User: The target is a glyoxalase/bleomycin resistance protein/dioxygenase superfamily protein from Actinomycetota.

Target sequence: MRVLGLDHIVLVSADPERLITWYREVLGLEPLRLEEWRRSEVPFASLRVSADTIIDVQRGERSGVNVDHVALVVDTDLDALAAEHGVPGPRDLFGARGIGRGIVLRDPDGTGVELRTYGARAR

Starting nanobody, numbered sequentially: QLQLVESGGGLVQAGGSMRLSCAASRNRNYYLDGWHRQAPGKQRELVAKIIFGGTNYADSVKGRFTISRDNTKNTVYLQMNSLKVEDTAVYYCAAVDLASASYYWGQGTQVTVSS

This is the structural model for those sequences.
Amino acid sequence: MRVLGLDHIVLVSADPERLITWYREVLGLEPLRLEEWRRSEVPFASLRVSADTIIDVQRGERSGVNVDHVALVVDTDLDALAAEHGVPGPRDLFGARGIGRGIVLRDPDGTGVELRTYGARAR
Amino acid sequence: QLQLVESGGGLVQAGGSMRLSCAASRNRNYYLDGWHRQAPGKQRELVAKIIFGGTNYADSVKGRFTISRDNTKNTVYLQMNSLKVEDTAVYYCAAVDLASASYYWGQGTQVTVSS
């Protein structure tokens, strides 16, 4: 299995408006779905880093879990990997390149690690 | 054809307790997010949610409300203690469609807290 890239990270913020404004003004990142999030149509807004990568900003109290999860693009059989680790099989998941298939593992510190593939682009 | 069925609402005196339940008809590619509420004349707001085993609460309900999940029954619960008149609202169960990352809402259950 090879890791092909970072798809997204999910940050937890007590004030997503302030955080998104900082990324937009300081780093020039374009907000995605911000108005939809303000209208409670989606659970989070995002920041575009590149064609292949976004940062999701989820509203929540900051605690010991300030990164909800990281998502990595991989070149593997996700059904086989899920069975090996005893986790639920792949589901269709929202991501930086649109809908992909993914499973979720936990690292030794309990951080969510999403492993995902995109159809033919993922190989 | 996901269906969310909220139950447990009604009338309760201030200081009282109430438990809401939300059952989902299926769990494939949907995630039970938690509870939101809408008071008359106000926008819908998050009350409590569960992500990756962690919980998040609105500041106004911390210490009084507890969210929990029973994955074997596709059900999420909201235990509401020390209820206040300002907790009066329609309470909505929310699920997230994992593919679109968009909310799917139940029909709502009325909670009325009398003084």

All structures and effects on binding here are computed, with nothing measured in an assay.

The first mutant is D33E+S100I. Binder Asp33 in CDR1 has no steady target contact, while Ser100 in CDR3 hydrogen-bonds through its backbone to target Arg33. How does it fare?

Advisor: It ranks higher and becomes the template for further changes. Glu33 grazes target Pro43, and Ile100 brushes target Arg33, Phe94 and Ile99. Binder Arg28 gains hydrogen bonds, while CDR2 loses some packing. These mixed shifts don't clearly explain the gain, and neither change can be credited alone.

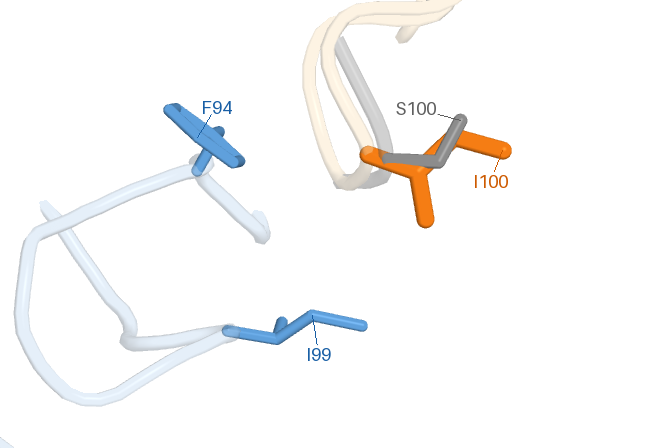
S100I beside target Phe94 and Ile99, with the old side chain gray, the new one orange and target residues blue. Throughout, dashed lines are the polar contacts of just the one model drawn; only those that persist from model to model count as bonds in the text.

User: What about K49F? Lys49 in CDR2 rests against target Arg59 and hydrogen-bonds to its backbone.

Advisor: The change is predicted to be harmless, though no help, so Lys49 stays. Phe49 lies against target Arg59 and Gly60, and binder Asn56 gains a hydrogen bond to the backbone of target Glu61. Together these may offset the lysine's lost bond.

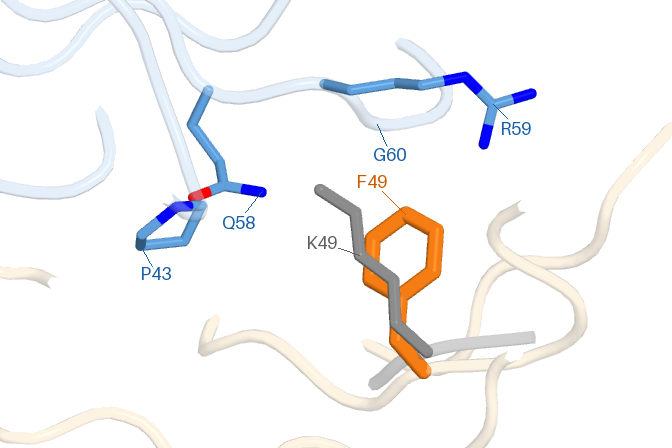
K49F with target Gln58, Arg59 and Gly60.

User: And R28P+A101N? Arg28 in CDR1 hydrogen-bonds to target Gly89 and Arg91, lying close to the latter's like charge. Ala101 in CDR3 touches target Phe44 and Phe94, and its backbone bonds to target Arg33.

Advisor: This mutant is inferior by the score. Pro28 keeps only the backbone bond to Arg91. Asn101 holds on to Arg33 and Phe94 but trades Phe44 for target Pro43. A polar amide may suit that aromatic patch poorly, although the proline could also be responsible.

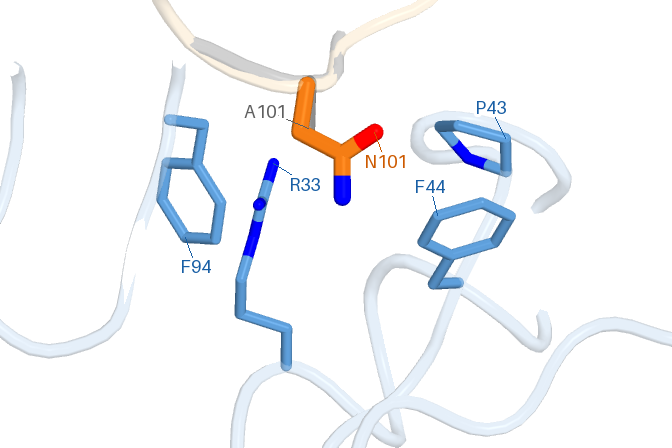
A101N with target Arg33, Pro43, Phe44 and Phe94.

User: What does A101F do, putting a ring where the binder's methyl meets target Phe44 and Phe94?

Advisor: The modelled interface deteriorates sharply, and no reliable binding arrangement emerges. The space beside those target rings is probably too tight for another.

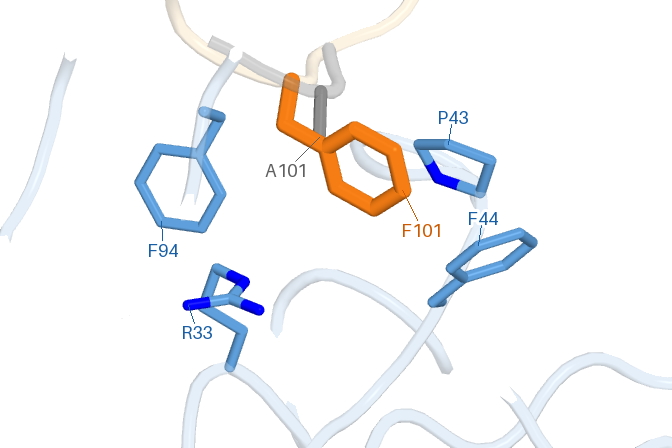
A101F with target Arg33, Pro43, Phe44 and Phe94.

User: K49D reverses the charge of the lysine that bonds to target Arg59. What follows?

Advisor: It ranks lower. Asp49 makes no lasting target contact, and binder Ile51 comes away from target Val12. Since uncharged phenylalanine is tolerated, the likelier problem is that aspartate is too short to replace either the bond or the packing.

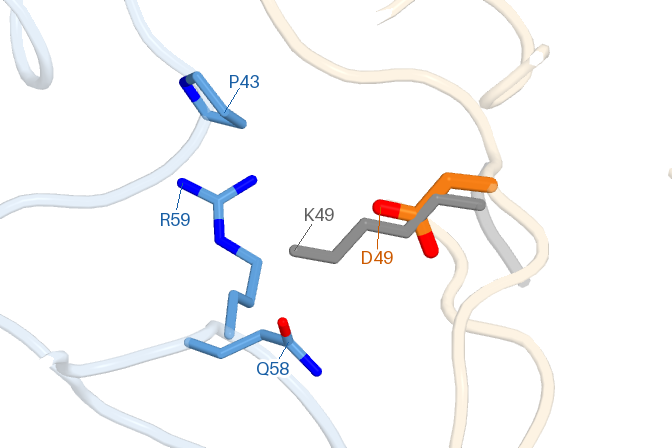
K49D with target Pro43, Gln58 and Arg59.

User: How about A101V, adding two methyls to the alanine that faces target Phe44 and Phe94?

Advisor: That is predicted to be very harmful, and the binder can no longer be placed with confidence. Valine branches right beside the backbone, where there may be little room.

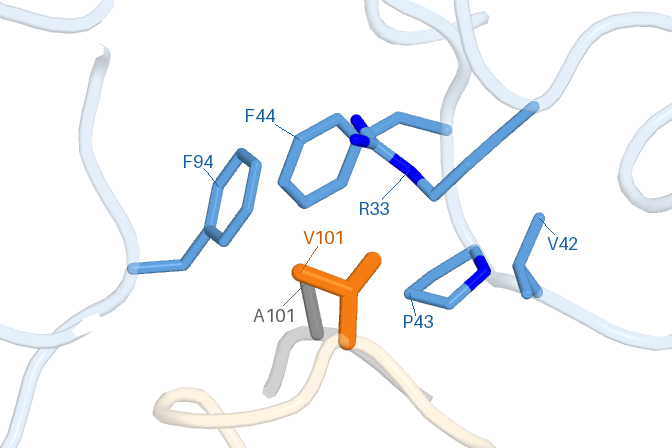
A101V with target Arg33, Pro43, Phe44 and Phe94.

User: Val96 in CDR3 sits against target Pro43. What happens with V96F?

Advisor: The mutant is far inferior by the score, with no trustworthy complex to inspect. Valine plausibly fills the gap to Pro43 already, so a bulky ring would push the surfaces apart.

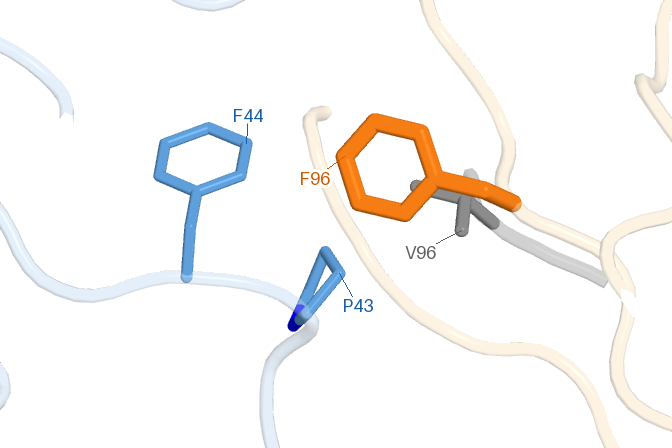
V96F laid onto the template's pose, with target Pro43 and Phe44.

User: Ile51 in CDR2 touches target Val12 and Gln58. How does I51T compare?

Advisor: The modelled interface improves, making this the template. Thr51 hydrogen-bonds to target Asp68, and neighboring binder Phe52 regains its packing against target His69 and Val104, along with a backbone bond to target Arg106. A small hydroxyl side chain suits a carboxylate partner and may help the loop settle.

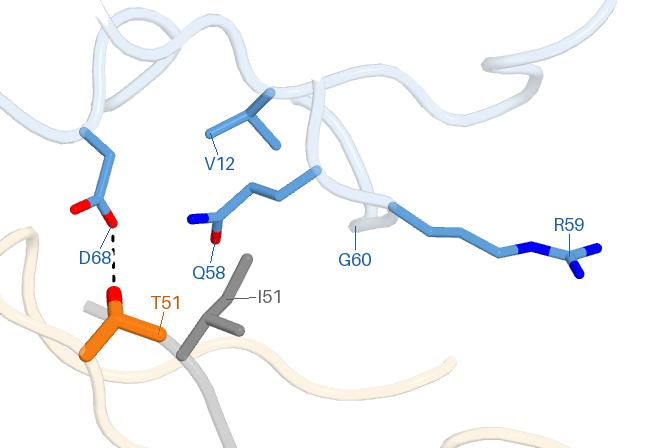
I51T with target Val12, Gln58 and Asp68.

User: Next is F52H+Y103V. Phe52 has those contacts with His69, Val104 and Arg106. Tyr103 in CDR3 lies along target Glu41, Val42 and Pro43, pairing backbones with Glu41.

Advisor: It ranks much lower, and the prediction settles on no dependable pose. Histidine is more polar than phenylalanine and valine has less reach than tyrosine, so either patch could suffer. Their effects can't be separated here.

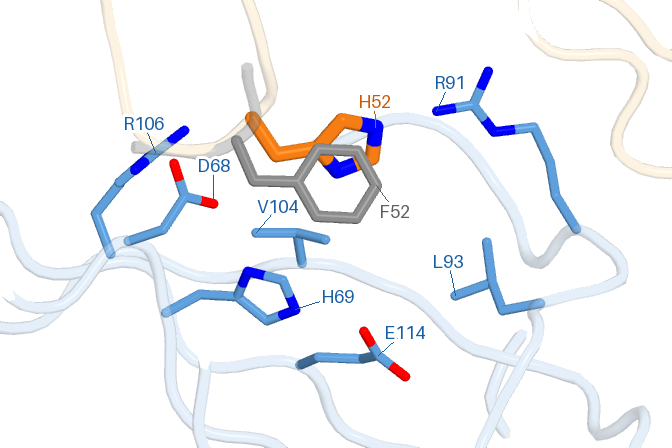
F52H laid onto the template's pose, with target His69, Val104 and Arg106.

User: Binder Lys49 now hydrogen-bonds to target Gln58 and the backbone of Arg59. What of K49Q?

Advisor: The modelled interface deteriorates greatly. Gln49 only skims Arg59, the bond from Thr51 to target Asp68 disappears, and Phe52 leaves target His69 and Val104. Like aspartate, glutamine may supply neither lysine's bonding nor phenylalanine's packing, and here the loss seems to spread through CDR2.

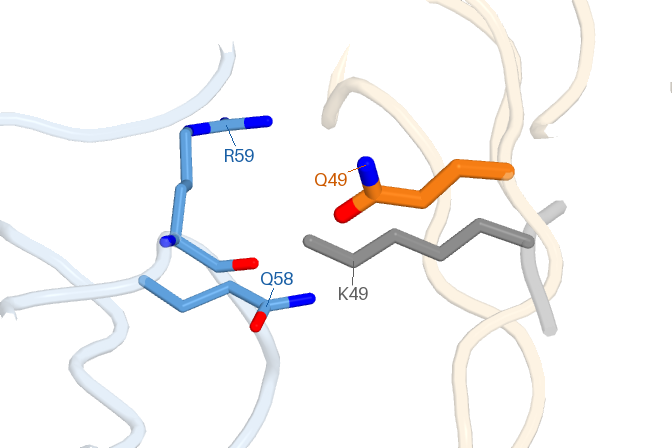
K49Q with target Gln58 and Arg59.

User: And N56Y? Asn56 in CDR2 touches target Gly60 and hydrogen-bonds to the backbone of Glu61.

Advisor: This one is predicted to be harmful. Tyr56 leans on target Arg59 and Gly60 but lacks the Glu61 bond, and binder Lys49, Thr51 and Phe52 all lose contacts. Accommodating the ring probably displaces the loop.

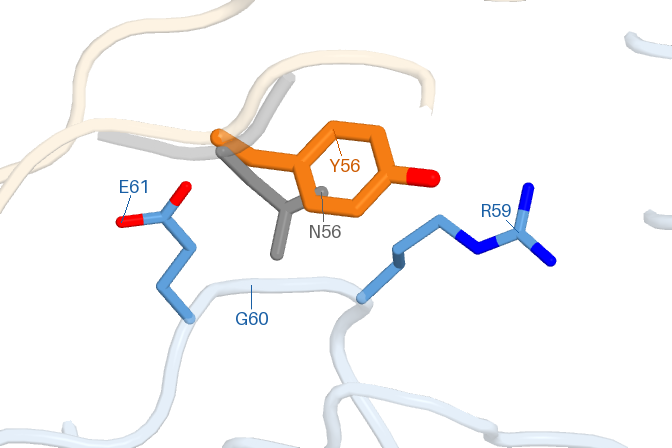
N56Y with target Arg59, Gly60 and Glu61, the old binder laid onto the new pose.

User: F52N replaces the binder ring that meets target His69 and Val104. Where does it rank?

Advisor: Lower than the template. Asn52 makes only glancing contact with target Asp68 and Arg106, while binder Thr51 and Gly53 lose hydrogen bonds to Asp68. The ring's nonpolar packing may be what holds its neighbors in bonding position.

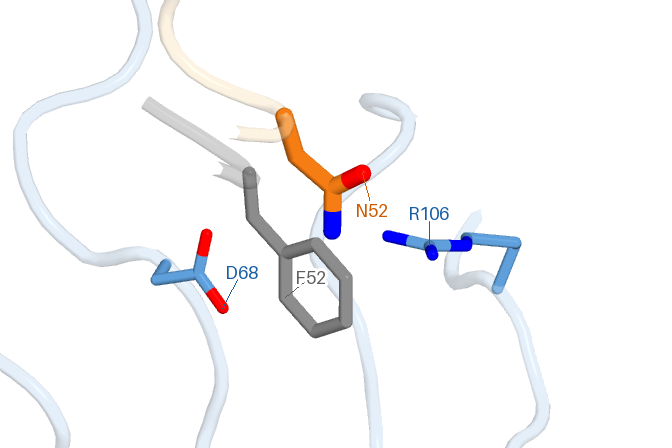
F52N with target Asp68 and Arg106, the old binder laid onto the new pose.

User: Ser102 in CDR3 only brushes target Glu41, Val42 and Pro43. What does S102R do?

Advisor: The mutant is superior by the score and becomes the template. Arg102 forms a salt bridge with Glu41 and rests against Val42, with other contacts unchanged. Its length and positive charge likely let it engage an acidic side chain that serine hardly reaches.

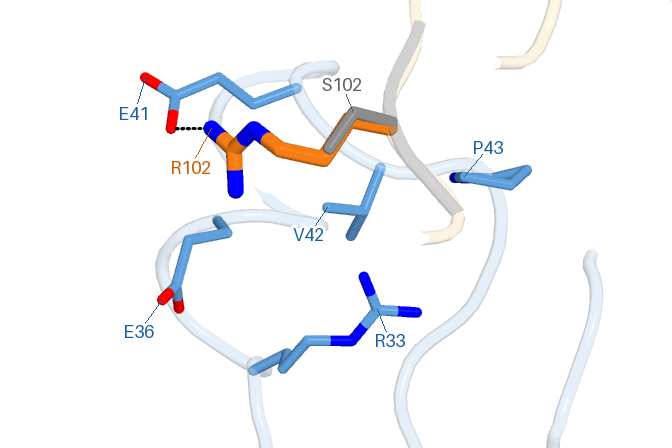
S102R with target Glu41, Val42 and Pro43.

User: What about A101M, again at the alanine touching target Phe44 and Phe94?

Advisor: The modelled interface deteriorates. Met101 keeps alanine's contacts and adds target Pro43, but binder Ala99 loses its backbone pairing with target Asp92. Flexible methionine may squeeze in more easily than valine or phenylalanine, yet still shift the loop.

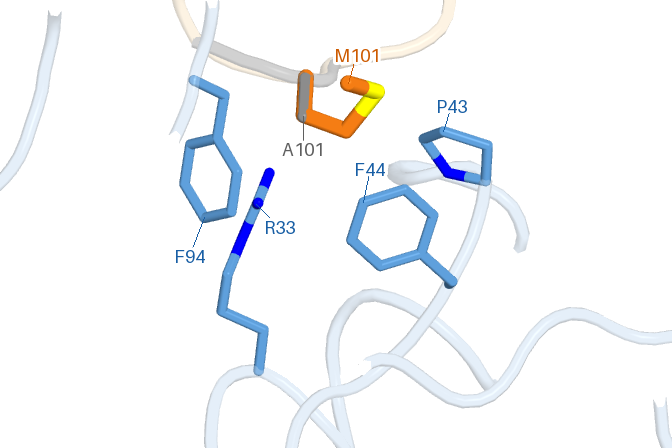
A101M with target Arg33, Pro43, Phe44 and Phe94.

User: And Y103L, where the binder's tyrosine covers target Glu41, Val42 and Pro43?

Advisor: It ranks about level, so the template keeps Tyr103. Leu103 covers the same residues and preserves the backbone bond to Glu41. That suggests neither the aromatic ring nor its hydroxyl is essential.

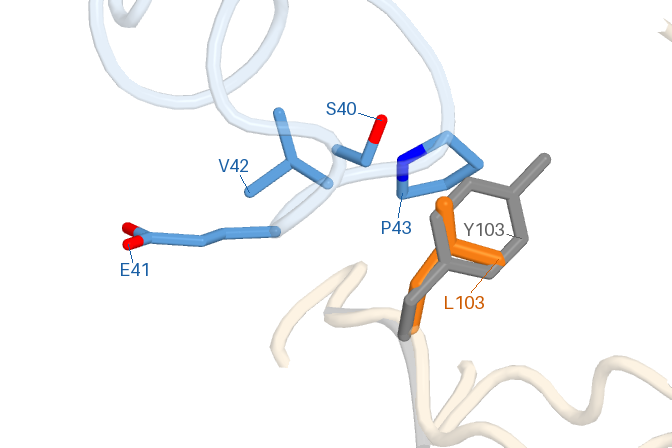
Y103L with target Glu41, Val42 and Pro43.

User: How does L98M+A101N fare? Leu98 in CDR3 touches target Leu93 and pairs backbones with Phe94, while Ala101 meets target Arg33, Phe44 and Phe94.

Advisor: The pair is predicted to be harmful. Both positions keep their contacts, with Met98 adding target Arg91 and Asn101 adding target Pro43, but Ala99 again loses its bond to target Asp92. The resemblance to A101M hints at crowding at position 101, though Met98 may contribute.

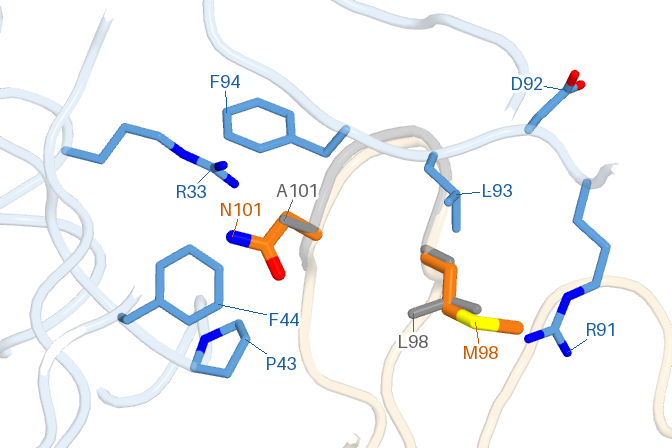
L98M+A101N with target Phe44, Arg91, Asp92, Leu93 and Phe94.

User: F52R puts a charge in place of the binder ring against target His69 and Val104. What is the result?

Advisor: By the score, it is inferior. Arg52 hydrogen-bonds to the backbones of target Asp68 and Gly110 but lies against positively charged target Arg106. Binder Lys49, Thr51 and Gly53 lose hydrogen bonds. As with asparagine, losing the ring probably unsettles CDR2, and repulsion may add to the cost.

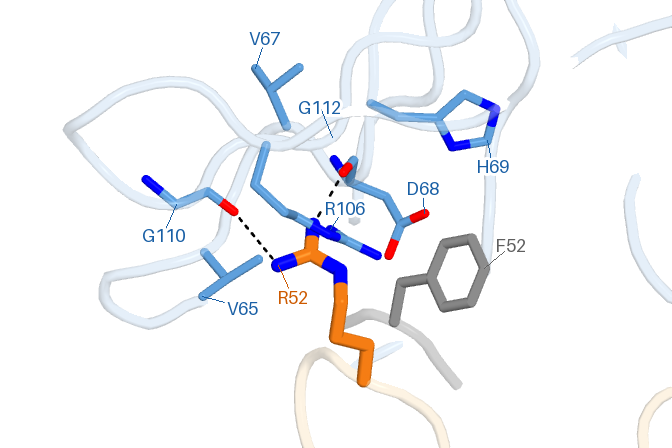
F52R with target Asp68, His69, Arg106 and Gly110, the old binder laid onto the new pose.

User: Asn29 in CDR1 touches target Asp92 and hydrogen-bonds to its backbone. What about N29K?

Advisor: The ranking is essentially unchanged, and the template stays. Lys29 finds no steady partner, and binder Ala99 and Ile100 lose backbone bonds to target Asp92 and Arg33, respectively. The contacts don't explain why this costs so little.

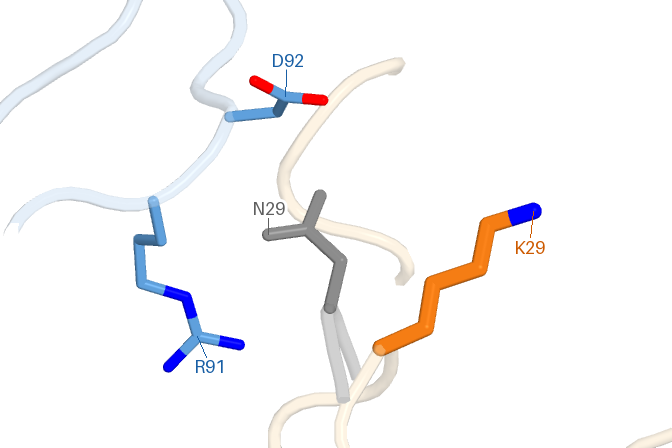
N29K with target Arg91 and Asp92.

User: Which design is best overall?

Advisor: The template carrying D33E+I51T+S100I+S102R, which ranks far higher than the start and has a confidently predicted interface.

Its sequence: QLQLVESGGGLVQAGGSMRLSCAASRNRNYYLEGWHRQAPGKQRELVAKITFGGTNYADSVKGRFTISRDNTKNTVYLQMNSLKVEDTAVYYCAAVDLAIARYYWGQGTQVTVSS

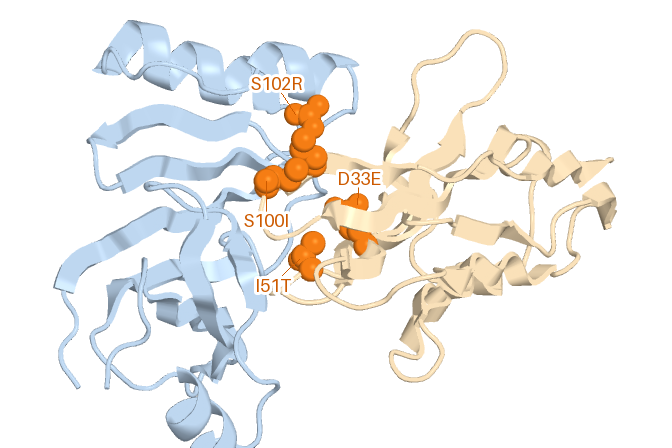
The whole final complex, with the target pale blue, the binder pale orange and side chains that differ from the start as orange spheres.

User: What does this target want from a binder?

Advisor: The predictions favor an interface carried by CDR2 and CDR3. In CDR2, they prefer the small hydroxyl side chain of Thr51 for target Asp68, the nonpolar ring of Phe52 against target His69 and Val104, and compact Asn56 bonding to target Glu61. Position 49 appears to need firm contact with target Arg59, which lysine provides, as does phenylalanine on an earlier template.

In CDR3, they favor small side chains where the fit looks tight: Val96 against target Pro43, and Ala101 against target Phe44 and Phe94. Long, positive Arg102 suits target Glu41, and either tyrosine or leucine serves at 103. Binder Leu98 and Ala99 pair with the target's backbone. Glu33 and Ile100 in the binder are supported only as a pair.

The predictions argue against enlarging Ala101, putting rings at 96 or 56, using aspartate or glutamine at 49, and replacing Phe52 with a polar or charged residue. Added contacts do not ensure a higher rank, especially when neighboring hydrogen bonds are lost in exchange.